# Antibody swaps against a Bacteroidales single-stranded DNA-binding protein

The target is single-stranded DNA-binding protein from Bacteroidales: MNKVFLVGNVGKDPEVKYLDQGKVVATFPVATTERGFTAPDGTVVQPQTEWHKVVAWGHSAKFAEQYIKCGNKVFIEGKLSTRSWVDSAGVTRYSTEVVVVNMEGMTAGKPKEDEAPMPNTPPF

The starting antibody Fv, numbered sequentially along each chain: VH: EVQLLESGGGLVQPGGSLRLSCAASGFTFSSYAMSWVRQAPGKGLEWVSTIFGGSDLIYDAESVKGRFTISRDNSKNTLYLQMNSLRAEDTAVYYCAKDTLGASKGNKSDLEFPWGQGTLVTVSS VL: QSALTQPRSVSGSPGQSVTISCTGTRSDNINLKLVSWYQQHPGKAPKVIIYDVSKRPSGVPDRFSGSKSGNTASLTISGLQAEDEADYYCSAHAGNSELFGGGTKVTVL

The predicted pose of the binder on its target:
């Protein structure tokens, strides 16, 4: 089984690419933060943040394009995928991605019905 | 003490290259987005580029895209900016900054957003 | 031209309040939720004084406050002091980019 669940904050608006044969991909960073705490002996442990590269395909990519914005809280159900390449200096580099299976926006504590969605295809 | 210290600025001819470095200390470097922001003499602030904790999560301003490359080495707590094909309009003080992106969620009243003191890049014949 | 418009200058006497506006167009202000404000004294690096519209980093006095309404974010400095004389910049996100306002010089009379 390869499953990961994230609840976190979006660090940038999704970068969306429309590829050949109708494929579409969206990529955006999501931060998860472990809370800090004070131990019984008075020691303070600071919050710790991890940034995840989130990749969405097809319908999930179109949802991300329309509804996911920088600063939004998001729920992601996905799977880990690691790719590698050799950079121009000959060094092998790795990227671990969270590939979306399911995704939900979590920024609306109350309905914000006056909030306009981002247009899909403005000419600018 | 949380510190950012830039280096690598200098005088360079148009079309030339420079590599800026920023040494970070006093915080968990890999947990934070890092940015370069520049300021031309007598002018305002201009965002240049941002890199998140993952080394391939990179965002560039249109004015530098294809010419400048941000990178980081989390094992050395160091941020870099490789600047190629430099132009006169790239003349500025370049600041290294811990970015405010995503700060609203897990880091409340104690979060700090340090900036370095800047390094001057002059592009002139 | 910056897509975030600030007044070029504002002034006030010690003890008074000044307010700096940061206004964008609808298309440029997609995410005013993440407005930050920066203070820059001459010859010094900028310092973050407000993030996420209204939150203060550690060490920033509570006389600095931020707010937003519509397409405009505001920084208010109450109880104006001589050391508040500086340049102030707002920033916001538009698409994959960060934008800075043109800056506002605060003068203490």
């Amino acid at each position: 089984m390869n499953k990961v669940f994230l609840v976190g904050n979006v660090g940038k608006d999704p970068e969306v690419k429309y590829l050949d044969q109708g494929k579409v991909v969206a990529t955006f960073p999501v931060a998860t933060t472990e809370r800090g705490f004070t131990a019984p002996d008075g020691t303070v442990v600071q919050p710790q943040t991890e940034w995840h590269k989130v990749v969405a395909w097809g319908h999930s990519a179109k949802f991300a394009e329309q509804y996911i914005k920088c600063g939004n809280k998001v729920f992601i159900e996905g799977k880990l995928s690691t790719r590698s390449w050799v950079d121009s200096a000959g060094v092998t580099r790795y990227s671990t991605e969270v590939v979306v299976v399911n995704m939900e926006g979590m920024t609306a504590g109350k309905p914000k019905e006056d909030e306009a969605p981002m247009p899909n295809t403005p000419p600018f | 003490e949380v510190q950012l210290l830039e280096s690598g600025g200098g005088l360079v001819q148009p079309g030339g290259s420079l590599r800026l470095s920023c040494a970070a200390s006093g915080f968990t470097f890999s947990s934070y987005a890092m940015s370069w922001v520049r300021q031309a003499p007598g002018k305002g602030l201009e965002w240049v580029s941002t890199i998140f904790g993952g080394s391939d999560l990179i965002y560039d301003a249109e004015s530098v895209k294809g010419r400048f490359t941000i990178s980081r080495d989390n094992s050395k707590n160091t941020l870099y900016l490789q600047m190629n094909s430099l132009r006169a309009e790239d003349t500025a003080v370049y600041y290294c900054a811990k970015d405010t992106l995503g700060a609203s969620k897990g880091n409340k009243s104690d979060l700090e957003f340090p900036w370095g003191q800047g390094t001057l890049v002059t592009v002139s014949s | 031209q910056s897509a975030l418009t600030q007044p070029r200058s504002v002034s006030g006497s010690p003890g008074q309040s000044v307010t700096i506006s940061c206004t964008g167009t609808r298309s440029d202000n997609i995410n005013l939720k993440l407005v930050s404000w920066y203070q820059q004294h001459p010859g010094k690096a900028p310092k973050v004084i407000i993030y996420d519209v209204s939150k203060r980093p550690s060490g920033v006095p509570d006389r600095f406050s931020g707010s937003k309404s519509g397409n405009t974010a505001s920084l208010t400095i109450s109880g104006l002091q001589a050391e508040d004389e500086a340049d102030y910049y707002c920033s916001a996100h538009a698409g994959n980019s960060e934008l800075f306002g043109g800056g506002t010089k605060v003068t203490v009379l």

Every structure and change in binding described here is a prediction, and none is a measurement.

## Light-chain Leu34 to Asp

Light-chain Leu34 rests against target Cys70 and Gly71. What happens when it becomes Asp?

Predicted affinity is lower, and the starting design remains the current lead. The variant cannot be placed reliably, but a charge probably suits this uncharged spot poorly.

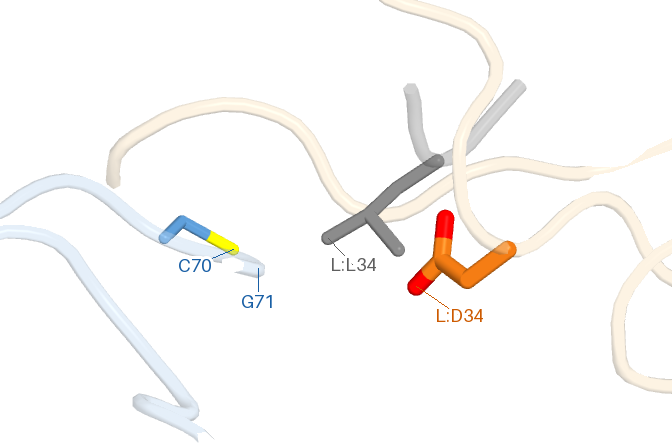
Light-chain Leu34 (gray) to Asp (orange), with target Cys70 and Gly71 (blue). Dashes in these pictures mark polar contacts in a single prediction; the text counts only contacts that most of the models share.

## Heavy-chain Ser30 to Lys and Leu101 to Met

Heavy-chain Ser30 has no lasting contact, and Leu101 grazes target Gly11, Trp51 and Cys70. How do Lys30 and Met101 fare?

The variant ranks higher and becomes the current lead. In a shifted pose, Met101 packs against those same residues, Lys30 brushes Trp51, and heavy-chain Ala103 gains a backbone hydrogen bond to target Thr33. Flexible Met may fit more closely, though neither swap is tested alone.

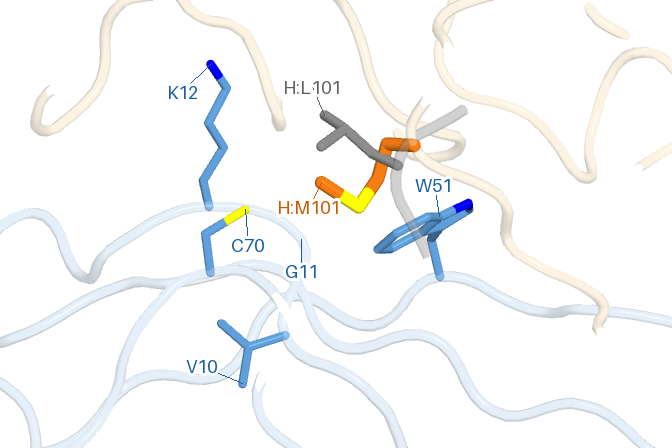
Heavy-chain Leu101 to Met, with target Gly11, Trp51 and Cys70.

## Heavy-chain Met101 to Leu, light-chain Glu98 to Leu

Heavy-chain Met101 covers target Gly11, Trp51 and Cys70, while light-chain Glu98 forms a salt bridge with target Lys12. What if both become Leu?

The calculation strongly disfavors this variant. Both leucines only skim the target, and heavy-chain Ala103 loses its contacts. Looser packing and the missing salt bridge may both contribute.

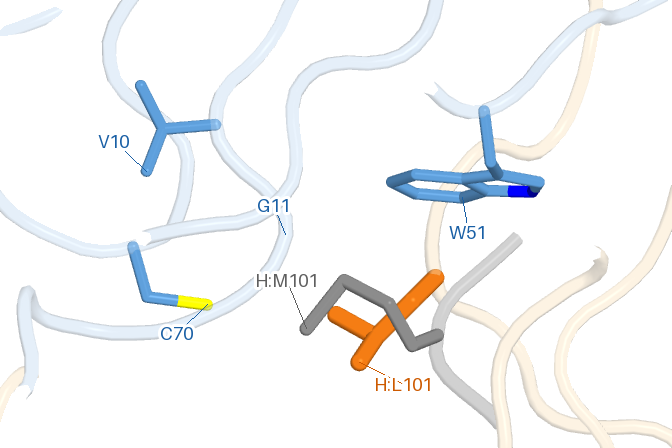
Heavy-chain Met101 to Leu, with target Gly11, Trp51 and Cys70.

## Heavy-chain Phe52 to Val, light-chain Glu98 to Trp

Heavy-chain Phe52 lies against target Gly11, Lys12, Pro29 and Trp51, and light-chain Glu98 pairs with Lys12. What do Val52 and Trp98 do?

Predicted affinity is far lower, and no dependable pose emerges. Val probably cannot fill the ring's space, while Trp replaces a complementary charge with bulk. Either could be responsible.

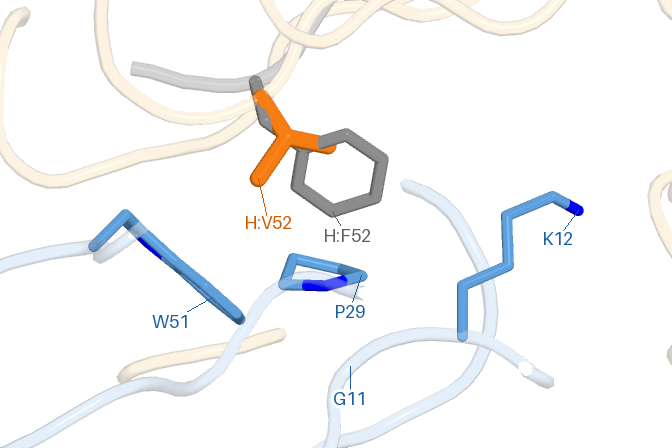
Heavy-chain Phe52 to Val, with target Gly11, Lys12, Pro29 and Trp51.

## Heavy-chain Met101 to Ile and Gly106 to Asn

Heavy-chain Met101 contacts target Gly11, Trp51 and Cys70, and Gly106 just reaches target Pro47. How do Ile101 and Asn106 compare?

The pair is predicted to be about neutral and is not kept. Ile101 packs only against Gly11, Asn106 grazes target Arg35 and Pro47, and heavy-chain Ala103 disengages. The contacts do not explain why these losses cost so little.

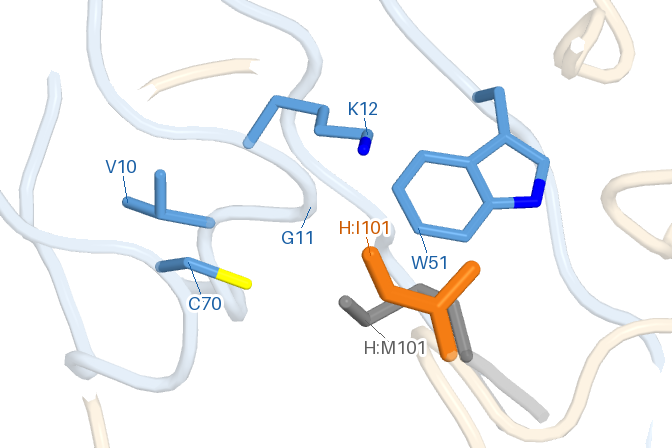
Heavy-chain Met101 to Ile, with target Gly11, Trp51 and Cys70.

## Heavy-chain Ser104 to Thr

Heavy-chain Ser104 lightly touches target Thr33 and Thr49. What comes of swapping it for Thr?

The ranking hardly moves, so Ser stays. Thr104 packs against both threonines, but heavy-chain Ala103 loses its hold on target Thr33 and Trp51, perhaps cancelling the gain.

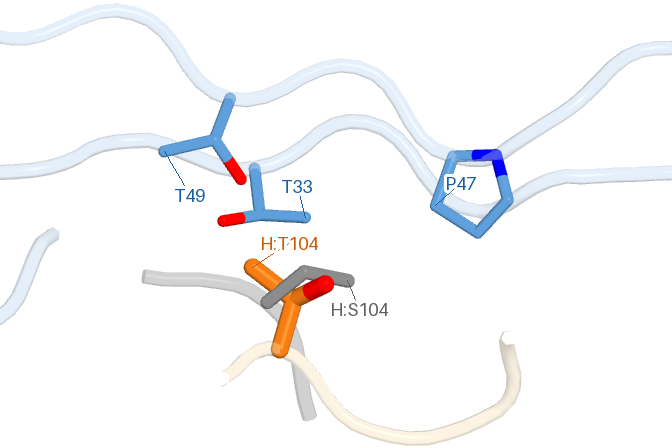
Heavy-chain Ser104 to Thr, with target Thr33, Pro47 and Thr49.

## Heavy-chain Leu57 to Met

Heavy-chain Leu57, in CDR-H2, sits on target Pro29 and Lys53. How does Met fare here?

The swap is predicted to be beneficial and joins the current lead. Met57 keeps those contacts and adds target Trp51 and His52, although the heavy-chain Ala103 contacts disappear. A longer, unbranched side chain seems to follow this target strand better.

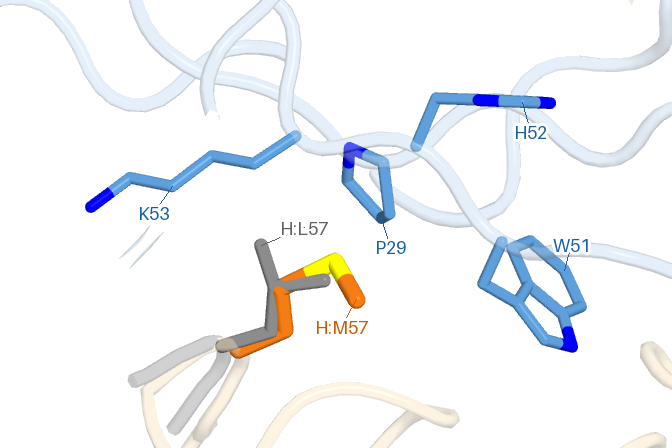
Heavy-chain Leu57 to Met, with target Pro29, Trp51, His52 and Lys53.

## Heavy-chain Ser104 to Gln

Heavy-chain Ser104 still only brushes target Thr33 and Thr49. Does Gln make a difference?

Predicted affinity is essentially unchanged, and the current lead stands. Gln104 packs against Thr33 and hydrogen-bonds to it, which may merely replace a bond to water.

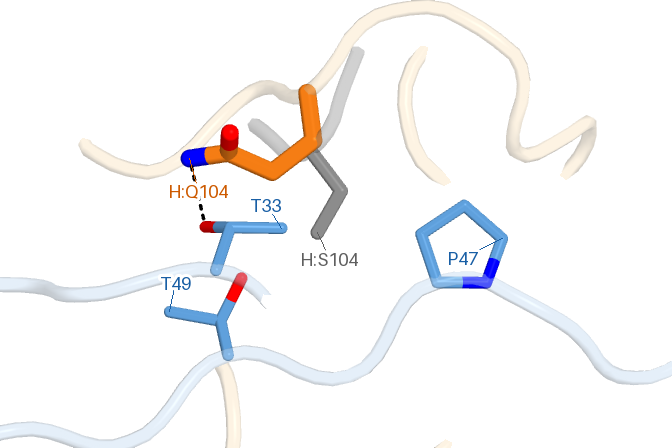
Heavy-chain Ser104 to Gln, with target Thr33, Pro47 and Thr49.

## Light-chain Leu34 to Ser

What if light-chain Leu34, the CDR-L1 residue against target Cys70 and Gly71, becomes Ser?

By the model, this variant is less likely to bind. Ser34 makes no stable contact, and the pose moves. Since Asp is also disfavored, the likely common cause is the loss of Leu's nonpolar packing.

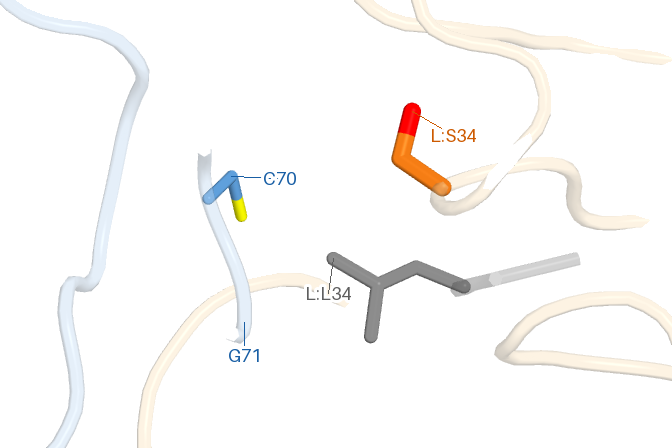
Light-chain Leu34 to Ser, with target Cys70 and Gly71.

## Light-chain Lys33 to Arg and Asn96 to Gln

Light-chain Lys33 grazes target Asn72, and the backbone of Asn96 hydrogen-bonds to target Lys12. What follows from Arg33 and Gln96?

The calculation favors the pair, and both enter the current lead. Arg33 lies against target Gly109. Gln96 keeps the Lys12 bond, hydrogen-bonds to the backbone of target Asp13 and Pro14, and packs against Glu15. Extra reach with similar chemistry probably helps, though each swap's share is unknown.

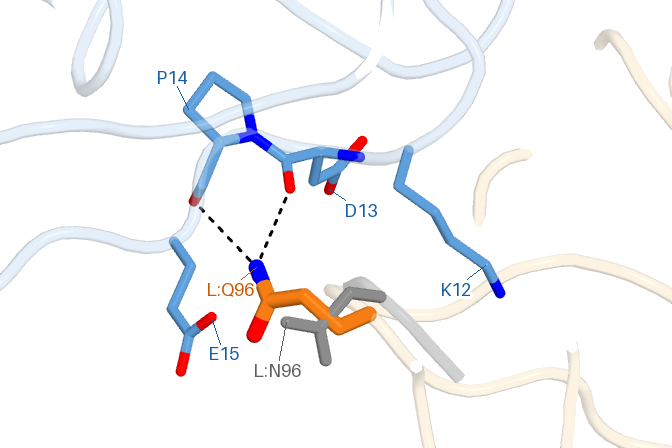
Light-chain Asn96 to Gln, with target Lys12, Asp13, Pro14 and Glu15.

## Light-chain Ile30 to Val and His93 to Glu

Light-chain Ile30 has no regular contact, while His93 rests on target Cys70. Where do Val30 and Glu93 leave the design?

It ranks about level, and neither swap is adopted. Val30 stays unengaged. Glu93 keeps the Cys70 contact and forms a salt bridge with target Lys12 as light-chain Glu98 loses its own, so one acid apparently just replaces another.

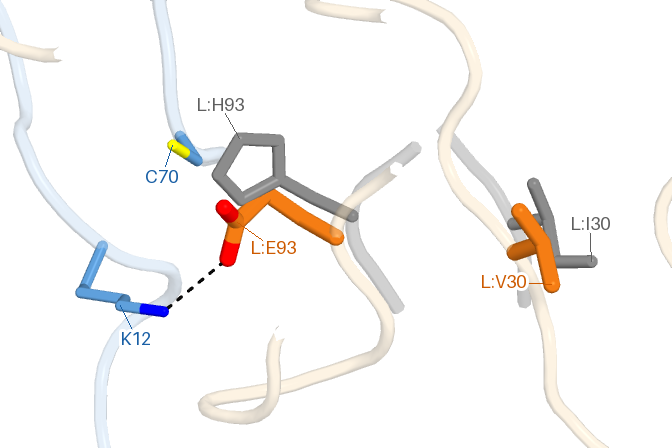
Light-chain His93 to Glu and Ile30 to Val, with target Lys12 and Cys70.

## Heavy-chain Met57 to Phe

Heavy-chain Met57 spans target Pro29, Trp51, His52 and Lys53. What does Phe do in its place?

The variant ranks far lower. Phe57 keeps Pro29 and Lys53 but trades Trp51 and His52 for target Thr27 and Phe28. The pose shifts, and heavy-chain Tyr59 leaves Pro29. A rigid ring probably cannot fit where Met and Leu do.

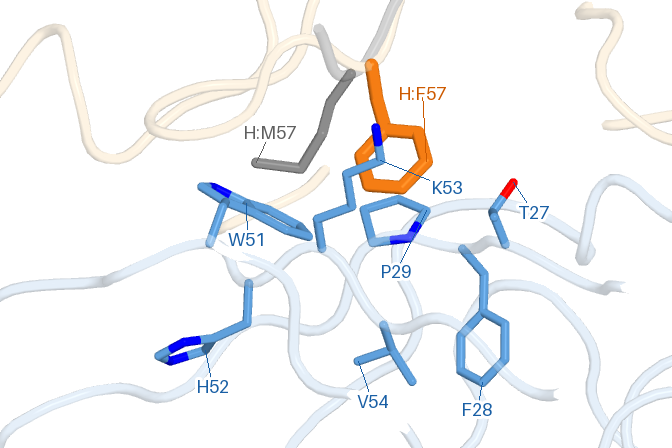
Heavy-chain Met57 to Phe, with target Thr27 through Pro29 and Trp51 through Val54.

## Heavy-chain Ser104 to Thr and Asn107 to Ser

In the current lead, heavy-chain Ser104 and Asn107 pack against target Thr33 and Pro47, respectively. How do Thr104 and Ser107 compare?

The predicted effect is roughly neutral, so neither is retained. Thr104 has no persistent contact, while Ser107 hydrogen-bonds to target Gln46. This stretch of CDR-H3 appears tolerant of polar swaps.

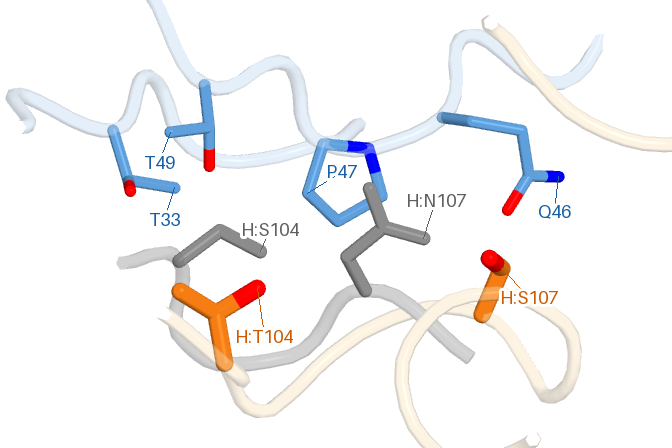
Heavy-chain Asn107 to Ser and Ser104 to Thr, with target Thr33, Gln46 and Pro47 and the old binder overlaid on the new pose.

## Light-chain Gly95 to Tyr

Light-chain Gly95 only skims target Asp13. What is the effect of Tyr?

The swap is predicted to be deleterious. Tyr95 packs against target Glu15 and bonds to the backbone of Val16. Target Lys12 gains hydrogen bonds with light-chain His93 and Ser97 but loses its Gln96 bond and Glu98 salt bridge. That rearrangement may cost more than the ring adds.

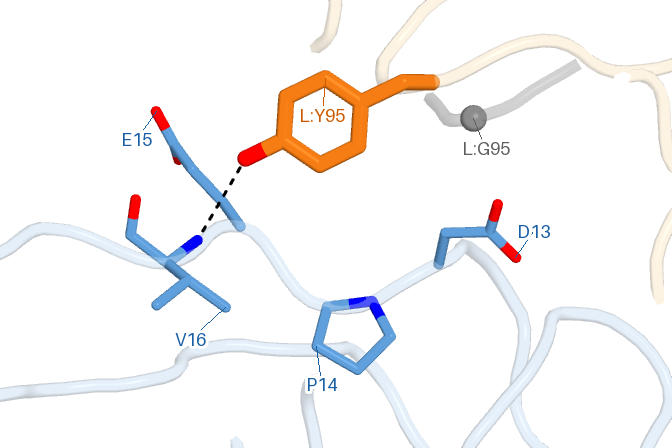
Light-chain Gly95 to Tyr, with target Asp13, Pro14, Glu15 and Val16.

## Heavy-chain Asp56 to Asn and Tyr59 to Phe

Heavy-chain Asp56 forms salt bridges with target Lys53 and Arg83, hydrogen-bonds to Ser95 and sits near the like-charged Glu97. Heavy-chain Tyr59 lies on target Lys12 and Pro29. What if they become Asn and Phe?

Predicted affinity is lower. Asn56 loses steady contact, and in the altered pose heavy-chain Met57 slides off target Trp51 and His52. Phe59 packs as Tyr does, making the lost charge the likelier cause, though it is not isolated.

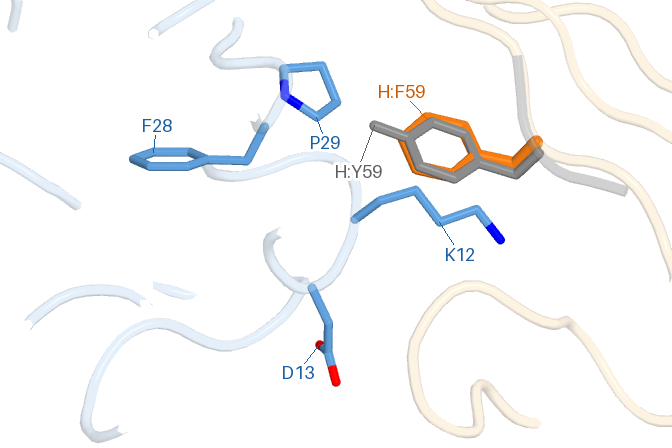
Heavy-chain Tyr59 to Phe, with target Lys12 and Pro29.

## Heavy-chain Ser31 to Asp, light-chain Gln96 to Lys

Heavy-chain Ser31 hydrogen-bonds to target Thr49 and Trp51, and light-chain Gln96 engages target Lys12 through Glu15. How do Asp31 and Lys96 fare?

The model finds this variant much less likely to bind. Lys96 gains a salt bridge with Glu15, but the bonds to the target backbone at Thr49, Asp13 and Pro14 vanish. The pose also shifts, and light-chain Asn31 loses its bond to target Cys70. The new charge pair apparently cannot repay these losses.

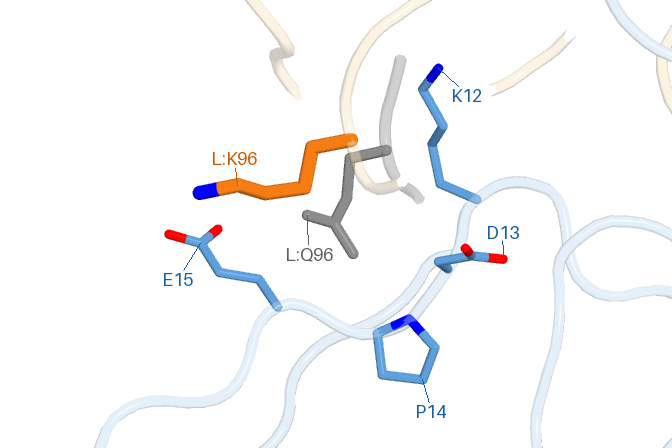
Light-chain Gln96 to Lys, with target Lys12, Asp13, Pro14 and Glu15.

## What this target wants from a binder

The best design ranks far above the start, carrying heavy-chain Lys30, Met57 and Met101 with light-chain Arg33 and Gln96: VH: EVQLLESGGGLVQPGGSLRLSCAASGFTFKSYAMSWVRQAPGKGLEWVSTIFGGSDMIYDAESVKGRFTISRDNSKNTLYLQMNSLRAEDTAVYYCAKDTMGASKGNKSDLEFPWGQGTLVTVSS VL: QSALTQPRSVSGSPGQSVTISCTGTRSDNINLRLVSWYQQHPGKAPKVIIYDVSKRPSGVPDRFSGSKSGNTASLTISGLQAEDEADYYCSAHAGQSELFGGGTKVTVL

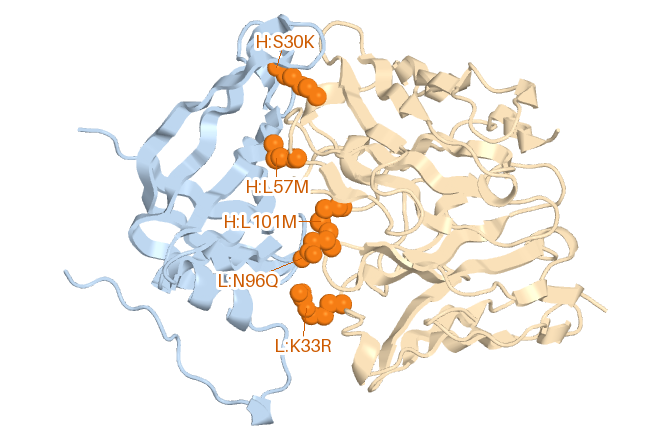
The final complex, with the target pale blue, the binder pale orange and changed side chains as orange spheres.

The predictions favor nonpolar packing around target Gly11, Pro29 and Trp51, supplied by heavy-chain Phe52, Met57, Tyr59 and Met101. Flexible Met57 is the only gain shown in isolation, and Ile appears tolerable at 101. Target Cys70 and Gly71 likewise suit a nonpolar partner, light-chain Leu34.

Around this core, the predictions favor acids facing basic residues: heavy-chain Asp56 for target Lys53 and Arg83, and light-chain Glu98 for target Lys12. They also favor neutral side chains that bond to the target backbone, as heavy-chain Ser31 and light-chain Gln96 do. Much of this evidence comes from paired swaps.

The calculations argue against aromatic rings at heavy-chain 57 or light-chain 95, and against small polar residues at light-chain 34. Variants that shrink Phe52, remove those acids or put charges on Ser31 and Gln96 also rank lower. Polar swaps at heavy-chain 104, 106 and 107 change little, so a new contact alone does not ensure higher predicted affinity.